The target is a FAS1 domain-containing protein.

Target sequence: MPGIRTAKFAALLAGGVLALTLGACGDTVSSGRTGSPSTAEPTVPTAASAPEQPFGPACPAEAGRGGAGSDPVVTAASHIPQLSILVAAIGTAGLANTLDSAQAVTLFAPTDDAFAKLSEPELAALLADRDELARVVAYHVVPRRVAPTALAGAHPTLQGGDLVVTGAVDDFTVNGGAQVVCGDIGTANATVYLVDTLLVPPAR

Starting minibinder: QNFLFGDDDDDEAFAREFLMEIQRFMENNPEFKDPRERRKLMKIFRRFRRAYDRIVERRRRRRRRRRRQ

A model of the two together, with the target as the first chain:
């Protein structure tokens, strides 16, 4: 009986020993040395804040951690110059109060550049019908907060159709065509992801 | 007036309201004073303005056709 237990532990130790000699190899994990372990070494106020900060290649200055903090989502968006057309659309569609009063939402916010990509018929469709504008705006809203770690996957929208997000970490695409250019912008009641392409709801 | 006439007026008024809201936001936005950002926003706004003008012109043509009949 004793030898069997010892043999099991010895086998585990043997496997583990091999692995750990490499682990202790300390390749110097000190490779860590090269990387300088802490990016936000120092004086930055919330040292672990890297995961809490907005990410992406096109984050506006107003999207900084403190920039959106205490305002509800539409009010916060109104301070971001790149969201001029979206804010006008939300207000004109009659959804500003609904979104600012919500307990928790995620807004996929098309930038003004996203609207610039629309064809002439698509622009005309947004202007032709308040219900269509509201339907398009509602498709950009998920009625819960979605953190970047949970962003990949399908998300039912306020309009009813799904958004399908692919990617990971800090590189996400929505519906196979809209790139997240700045993500994880925090507001009082929402998480905001700027997209470079307007999200078009499924045909009725 | 139980006719859809009010609906036609609502559509034109809606489109004008949206265009005016874009314009108000652009005028009140500090970034609009940056010449580069202003040119970019004005280009987009002119596209919306042209789409609005087409909506209005189509309605004027329909009203003229009805009067001629």
């Amino acid at each position: 009986m004793p030898g069997i237990r010892t043999a099991k532990f010895a086998a585990l130790l043997a496997g583990g020993v091999l692995a750990l000699t490499l682990g202790a190899c300390g390749d110097t994990v000190s490779s860590g040395r090269t990387g300088s372990p802490s990016t936000a070494e120092p004086t930055v106020p919330t040292a672990a804040s890297a995961p809490e900060q907005p990410f992406g290649p096109a984050c506006p200055a107003e999207a900084g951690r403190g920039g959106a903090g205490s305002d509800p989502v539409v009010t916060a968006a109104s301070h971001i110059p790149q969201l001029s057309i979206l804010v006008a659309a939300i207000g004109t569609a009659g959804l500003a109060n609904t979104l600012d009063s919500a307990q928790a939402v995620t807004l996929f916010a098309p930038t003004d550049d996203a609207f610039a990509k629309l064809s002439e018929p698509e622009l005309a469709a947004l202007l032709a019908d308040r219900d269509e504008l509201a339907r398009v705006v509602a498709y950009h809203v998920v009625p819960r907060r979605v953190a970047p770690t949970a962003l990949a996957g399908a998300h039912p929208t306020l309009q009813g159709g799904d958004l399908v997000v692919t990617g990971a970490v800090d590189d996400f695409t929505v519906n196979g065509g809209a790139q997240v250019v700045c993500g994880d912008i925090g507001t009082a009641n929402a998480t905001v992801y700027l997209v470079d392409t307007l999200l078009v709801p499924p045909a009725r | 007036q139980n006719f859809l006439f009010g609906d036609d007026d609502d559509d034109e008024a809606f489109a004008r309201e949206f265009l005016m809201e874009i314009q108000r936001f652009m005028e009140n936005n500090p970034e609009f004073k940056d010449p580069r950002e202003r040119r970019k926003l004005m280009k987009i706004f002119r596209r919306f303005r042209r789409a609005y003008d087409r909506i209005v012109e189509r309605r004027r043509r329909r009203r003229r056709r009805r009067r001629r009949q």

The structures and outcomes below are all model predictions, and none has been checked by experiment.

The first step built E17→P/I44→L from the starting binder, and it came out as the weaker predicted binder. In helix 1, E17 had rested against the target's T92 and formed a salt bridge with its R130. Proline lost the bridge, hardly reached T92 and may have strained the helix. In helix 2, L44 kept isoleucine's contacts with the target's I85 and A116 and added D112 and F115. Proline looked the likelier culprit, though the swaps were not tested apart. The starting design remained the current lead.

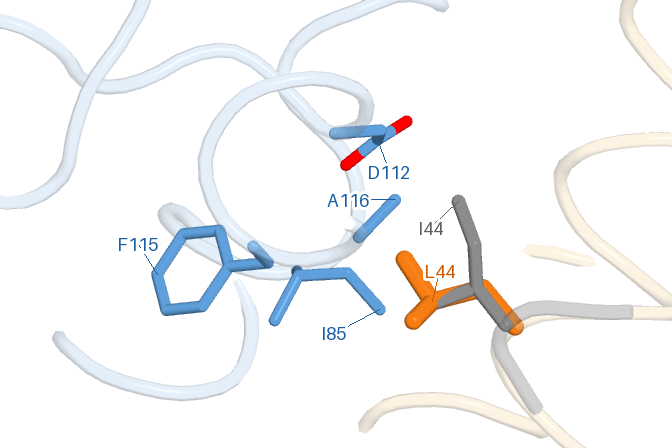
I44→L beside the target's I85, D112, F115 and A116, with the old side chain gray, the new one orange and the target's residues blue. Dashes in these pictures mark polar contacts in a single prediction; the description keeps to bonds found in a majority of the models.

The thing to know about A15→G/A51→V is that it strengthened the predicted interaction. In helix 2, A51 had reached only the target's A124, whereas valine also met E120, L123 and L127, plausibly filling space over a mostly hydrophobic patch. G15 largely gave up alanine's contact with L127, but the binder's L19 now lay against that leucine, and its F18 reached the target's I85. Either swap could have contributed, and both were carried forward as the current lead.

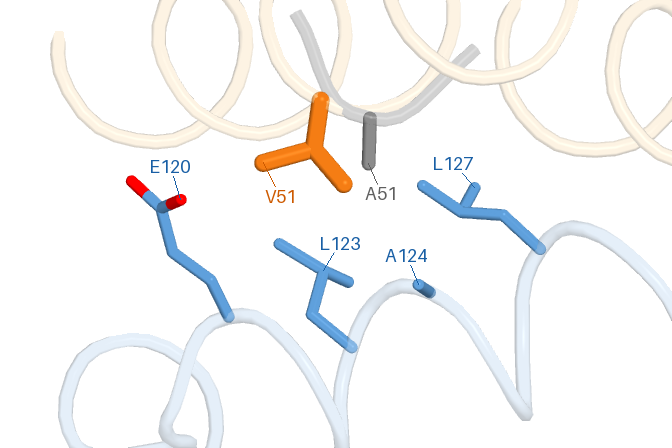
A51→V with the target's E120, L123, A124 and L127.

The sequence containing F14→M/E21→N was predicted to bind about as tightly as the current lead. Both positions sit in helix 1. Methionine kept most of phenylalanine's contacts, trading the target's L133 for A128, while N21 stayed on the target's A88 and added a hydrogen bond to T92. The binder's D10 and D11 engaged the target's R130, but D11 also came near the like-charged D129. Gains and losses may have cancelled, and neither swap was kept.

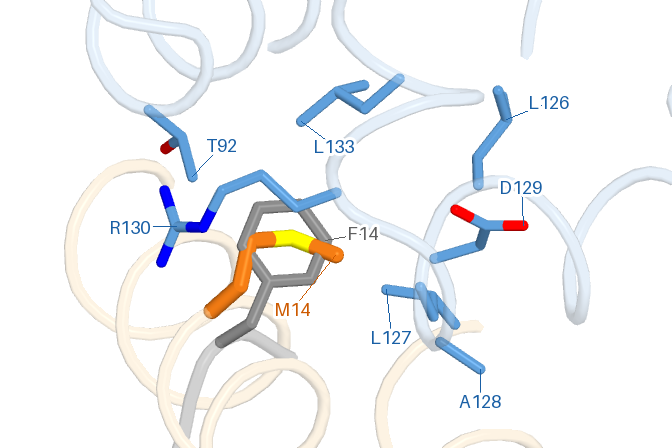
F14→M with the target's T92, L127, A128, D129, R130 and L133.

The D34→M/I44→R variant was built from the current lead and was by far the weaker binder in the model. Loop position 34 had no steady contact with the target as either residue. I44 had sat against the target's I85, D112 and A116; arginine kept A116 and formed a salt bridge with D113, but left I85. The binder's N29, E31 and E37 also lost contacts. A charge pair was probably a poor exchange for hydrophobic packing, although D34→M could have disturbed the loop.

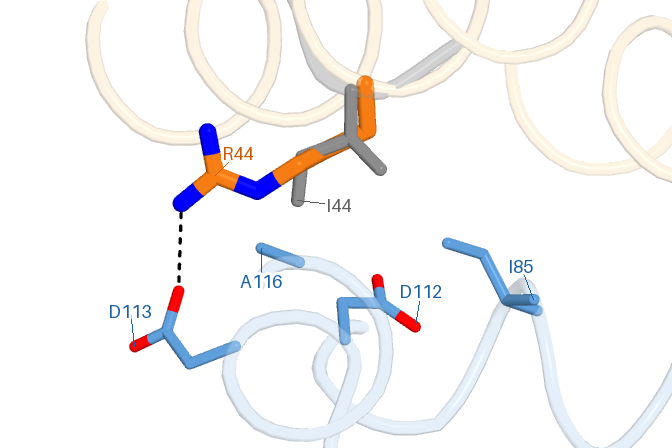
I44→R with the target's I85, D112, D113 and A116.

D11→N/F14→M left the predicted interaction essentially alone. D11, in helix 1, had made no lasting contact, while neutral asparagine settled against the target's A128 and D129 and hydrogen-bonded to the backbone of A128 and R130. M14 again lost the target's L133. The new bonds brought no net benefit, perhaps because they only replaced bonds to water, and the current lead stood.

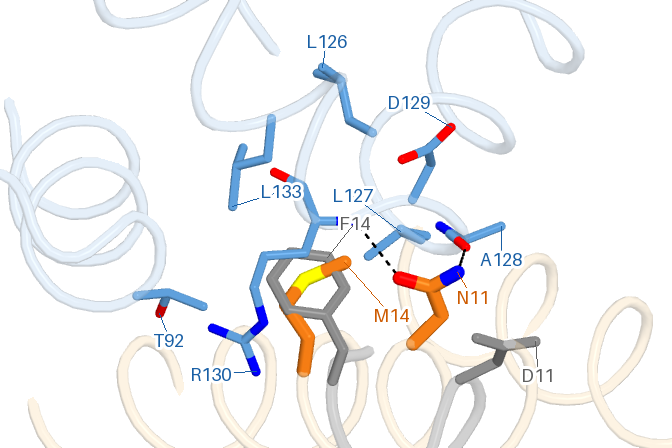
F14→M and D11→N near the target's L127, A128, D129, R130 and L133.

The sequence containing F18→N/K40→E was predicted to bind far more loosely. The model could not place it reliably, so only the old contacts offered clues. F18, in helix 1, had covered the target's I85, A88, A89, T92, L127 and L133, a largely nonpolar surface ill suited to a small amide. K40, in helix 2, had paired with the target's D113, which would tend to repel glutamate. Either swap might have done the damage.

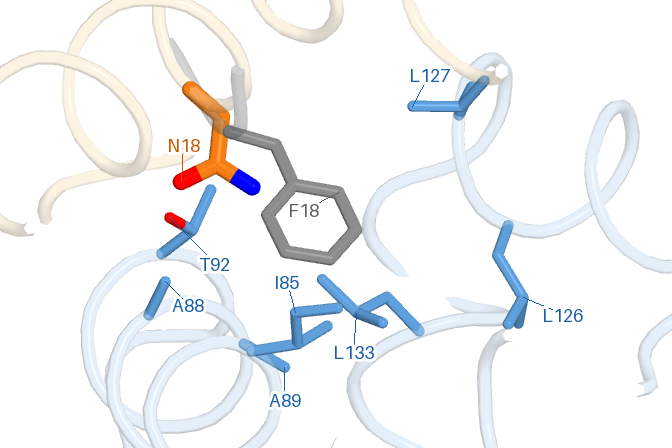
F18→N, laid onto the earlier design's pose, with the target's I85, A88, A89, T92, L127 and L133.

Built on the current lead, F32→H/L41→M was neither stronger nor weaker by prediction. In the loop, F32 had leaned on the target's P81, and histidine only grazed P81 and S84. In helix 2, methionine kept leucine's contact with the target's I85 and exchanged S84 for D112. Both positions seemed to have some latitude, and neither swap was adopted.

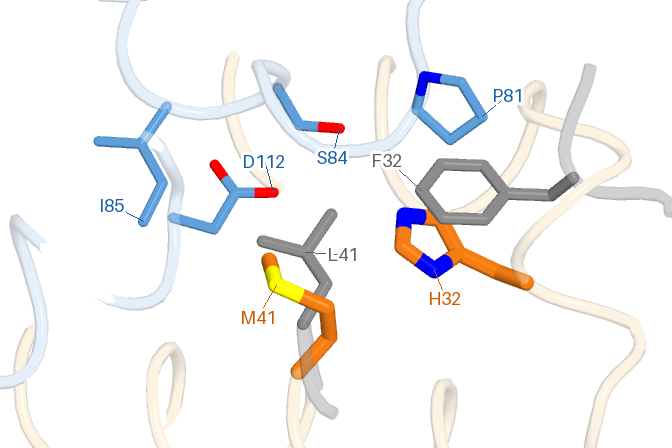
L41→M and F32→H with the target's P81, S84, I85 and D112.

What F18→I/I55→V did was sharply weaken the predicted interaction. Isoleucine was still hydrophobic, but it reached only the target's T92 and L127, leaving I85, A88, A89 and L133. In helix 2, the shorter V55 held the target's A124 and lost A128. The binder's L19 and V51 also came away from L127. The larger loss of contact was at position 18, suggesting that the ring's size and shape mattered as well as its hydrophobicity.

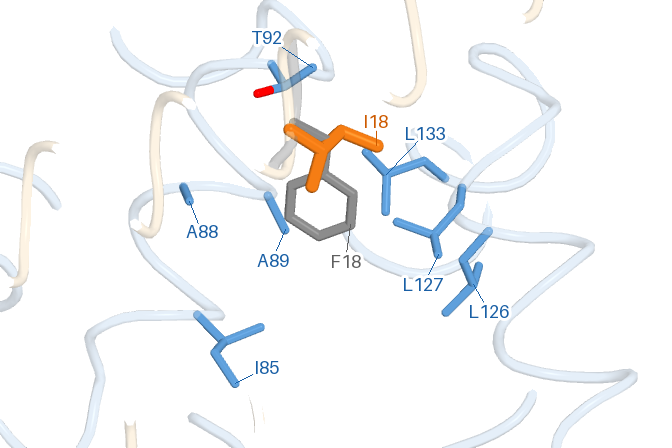
F18→I with the target's I85, A88, A89, T92, L127 and L133.

With L41→R/R47→M, both in helix 2, the modelled tightness of binding was about unchanged. R41 gave up leucine's packing on the target's S84 and I85 for a salt bridge with D112 and a hydrogen bond to the backbone of P81. M47 made the opposite trade, replacing arginine's hydrogen bonds to the backbone of the target's A116 and L118 with packing on A116 and L123. These sites apparently accepted either kind of chemistry, and the current lead stayed.

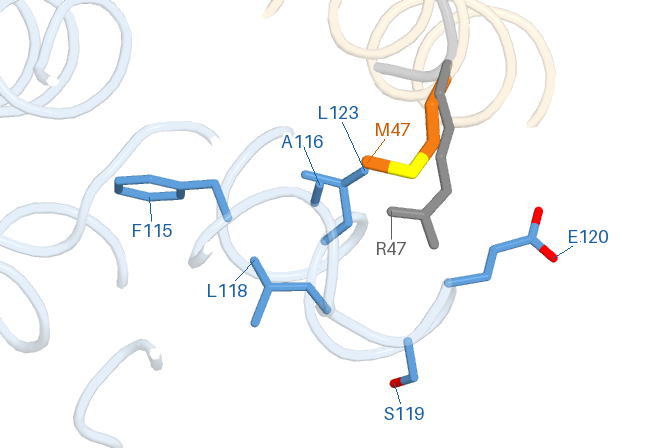
R47→M with the target's A116, L118, E120 and L123.

The E17→L/F18→I variant, made from the current lead, was much the weaker predicted binder. L17 lost the salt bridge with the target's R130 and scarcely met T92. I18 reached the target's T92, L127 and L133, but again missed I85, A88 and A89. Replacing F18 had now accompanied a large drop with different partner swaps, making it the likely common cause.

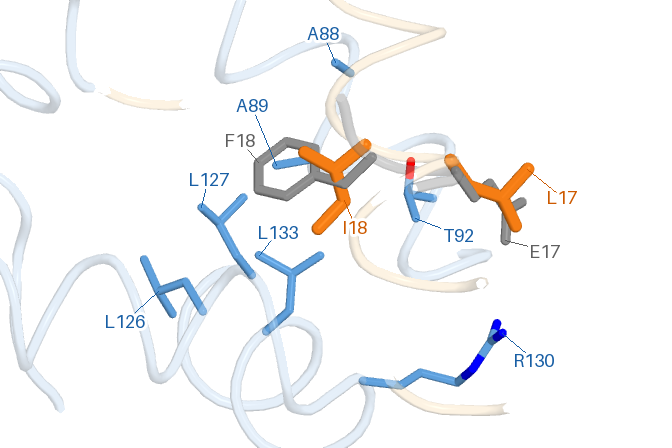
F18→I and E17→L with the target's A88, A89, T92, L127, R130 and L133.

The point about R47→Y/I55→V is that it left the predicted interaction much as it was, so it was not kept. Tyrosine hydrogen-bonded to the backbone of the target's L118 and E120, where arginine had used A116 and L118, and it also lay against L123. V55 again lost the target's A128. Since I55→V was tolerated here, F18→I became the more probable cause of the earlier drop when they were paired.

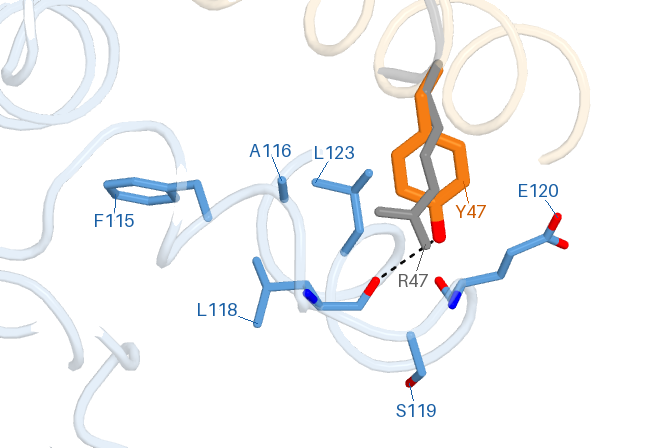
R47→Y with the target's A116, L118, E120 and L123.

The sequence containing F48→W/R59→W was expected to bind with much the same tightness. In helix 2, W48 kept phenylalanine's contacts with the target's I85, F115 and L123 and added L127, while W59 rested on A128, which arginine had only brushed. However, the binder's F18 lost the target's I85, and its V51 lost L127. The extra bulk may simply have displaced existing packing, and the current lead was retained.

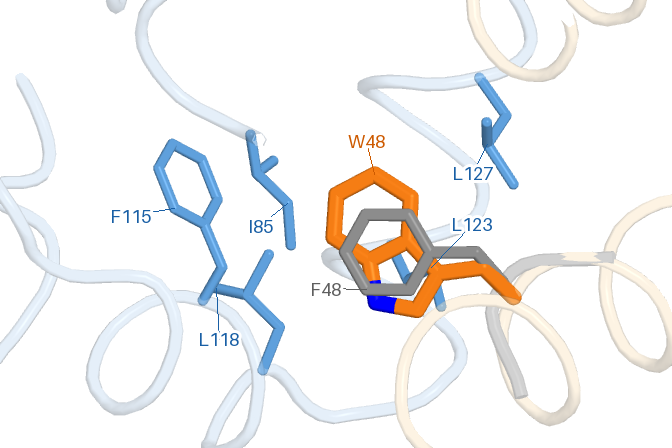
F48→W with the target's I85, F115, L123 and L127.

G15→L/L19→F was built from the current lead and proved a far weaker binder in the prediction. In helix 1, L15 pressed on the target's L127, which glycine had hardly touched, but F19 lost leucine's contact there and found no steady replacement. The binder's F14 also lost L127, and its F18 lost I85 and L133. The larger side chains probably propped the helix away from the surface, though the blame could not be divided between them.

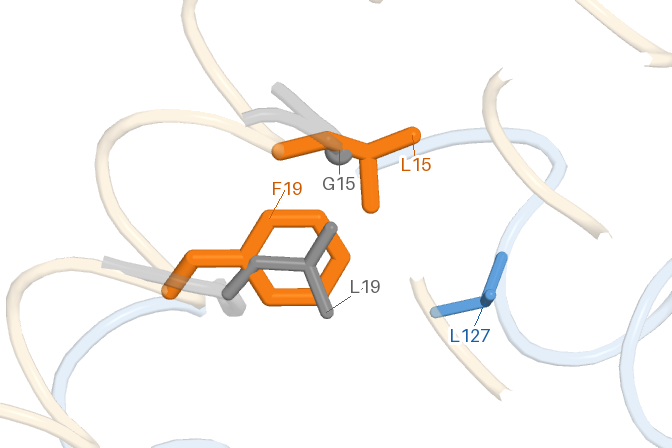
L19→F and G15→L beside the target's L127.

The thing to know about F14→M/R24→N is that it strengthened the modelled interaction. M14 kept the target's T92, D129 and R130, gained A128 and let go of L127 and L133. The binder's D10 formed a salt bridge with the target's R130 as its E17 lost one, and its D11 hydrogen-bonded to that arginine's backbone. Position 24, also in helix 1, made no steady contact before or after. Because F14→M had been neutral with other partners, once with similar new contacts, the contacts did not fully explain the gain. Both swaps went into the current lead.

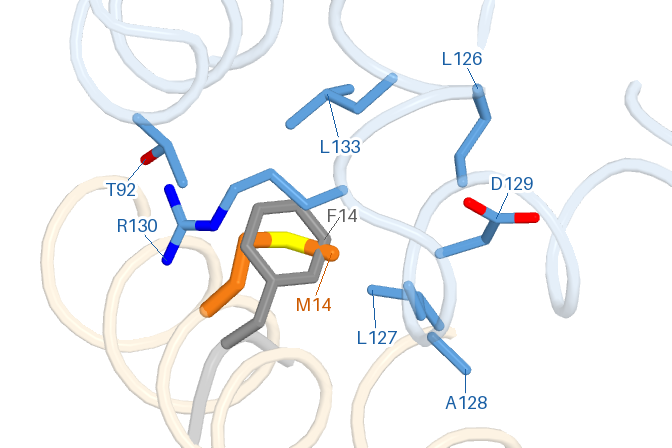
F14→M with the target's T92, L127, A128, D129, R130 and L133.

The sequence containing E21→N/Y52→F bound with no real change in predicted tightness. N21 again stayed on the target's A88 and added a hydrogen bond to T92. In helix 2, F52 settled onto the target's L127, which tyrosine had only skimmed, and the binder's M14 reached L133. These added contacts looked chemically sensible but did not show in the outcome, and the swaps were dropped.

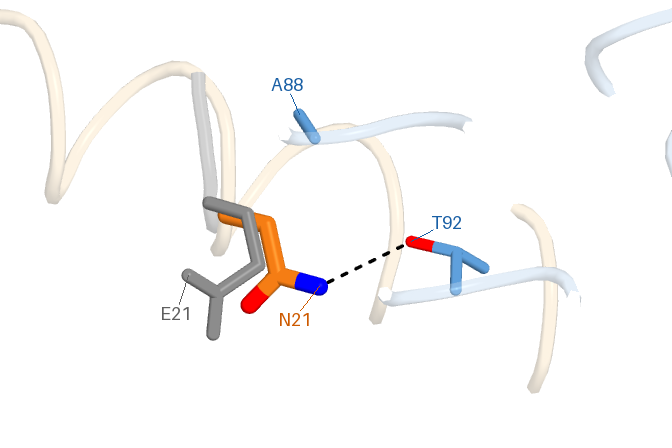
E21→N with the target's A88 and T92.

Made from the current lead, F32→L/R47→N was computed to be neither the stronger nor the weaker binder. Leucine preserved the loop's contact with the target's P81. The short N47 lost arginine's hydrogen bonds to the target's backbone and only just reached L123, while the binder's R50 formed a salt bridge with the target's E120, possibly compensating. Position 47 again looked permissive, and the current lead held.

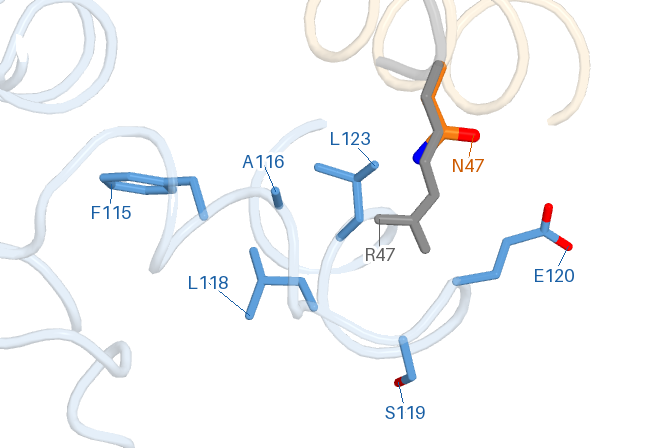
R47→N with the target's A116, L118, E120 and L123.

As for D10→N/K40→R, it left the predicted interaction about the same and was not carried forward. N10, in helix 1, lost the salt bridge with the target's R130. R40, though still positive, lost lysine's bridge with the target's D113, and the binder's E37 gained a hydrogen bond to the target's Q82. Neither bridge seemed essential, perhaps because water weakens such pairs at the edge of an interface.

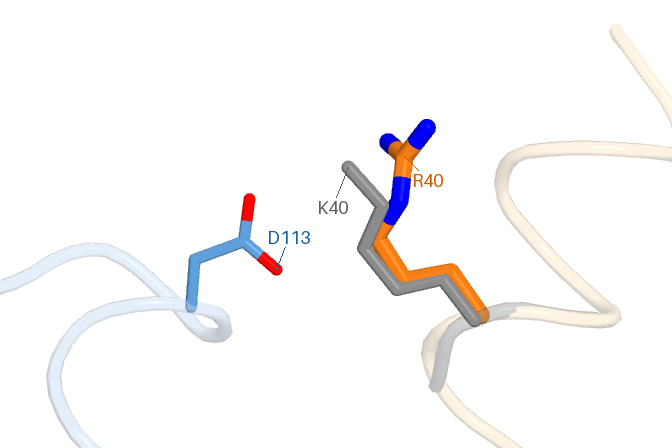
K40→R beside the target's D113.

The best design overall carried F14→M/A15→G/R24→N/A51→V. It was predicted to bind far better than the starting design, with a confidently modelled interface.

Final sequence: QNFLFGDDDDDEAMGREFLMEIQNFMENNPEFKDPRERRKLMKIFRRFRRVYDRIVERRRRRRRRRRRQ

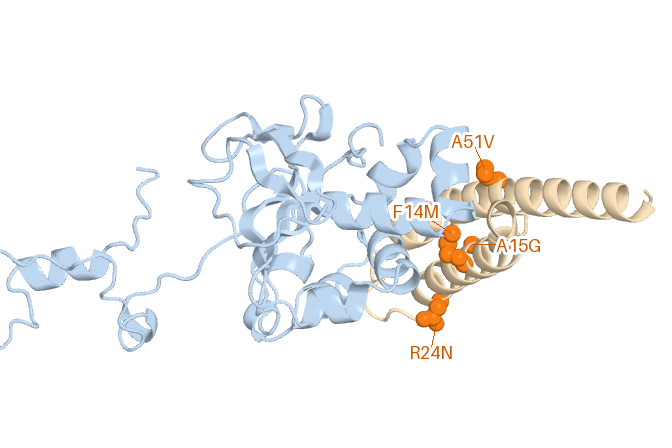
The whole final complex, with the target pale blue, the binder pale orange and the side chains that differ from the start as orange spheres.

The predictions favored a binder whose two helices covered the target's hydrophobic surface around I85, A88, A89, L123, L127 and L133. The clearest preference was for phenylalanine at binder position 18, since every variant with isoleucine or asparagine there fell sharply. Helix 2 supported it with isoleucine at 44, an aromatic ring at 48 and valine at 51. Near the target's L127, the favored arrangement was glycine at binder position 15 beside leucine at 19, with methionine at 14 reaching toward A128 and R130. Because swaps came in pairs, these single-position preferences remained inferences.

Binder positions 21, 32, 41, 47 and 55 tolerated substitution, and extra hydrogen bonds or salt bridges did not reliably improve predicted binding. The changes to avoid, on this evidence, were a smaller or polar residue at 18, added bulk at 15 and 19 together, arginine at 44 and, less certainly, proline at 17 or a negative charge at 40 facing the target's D113.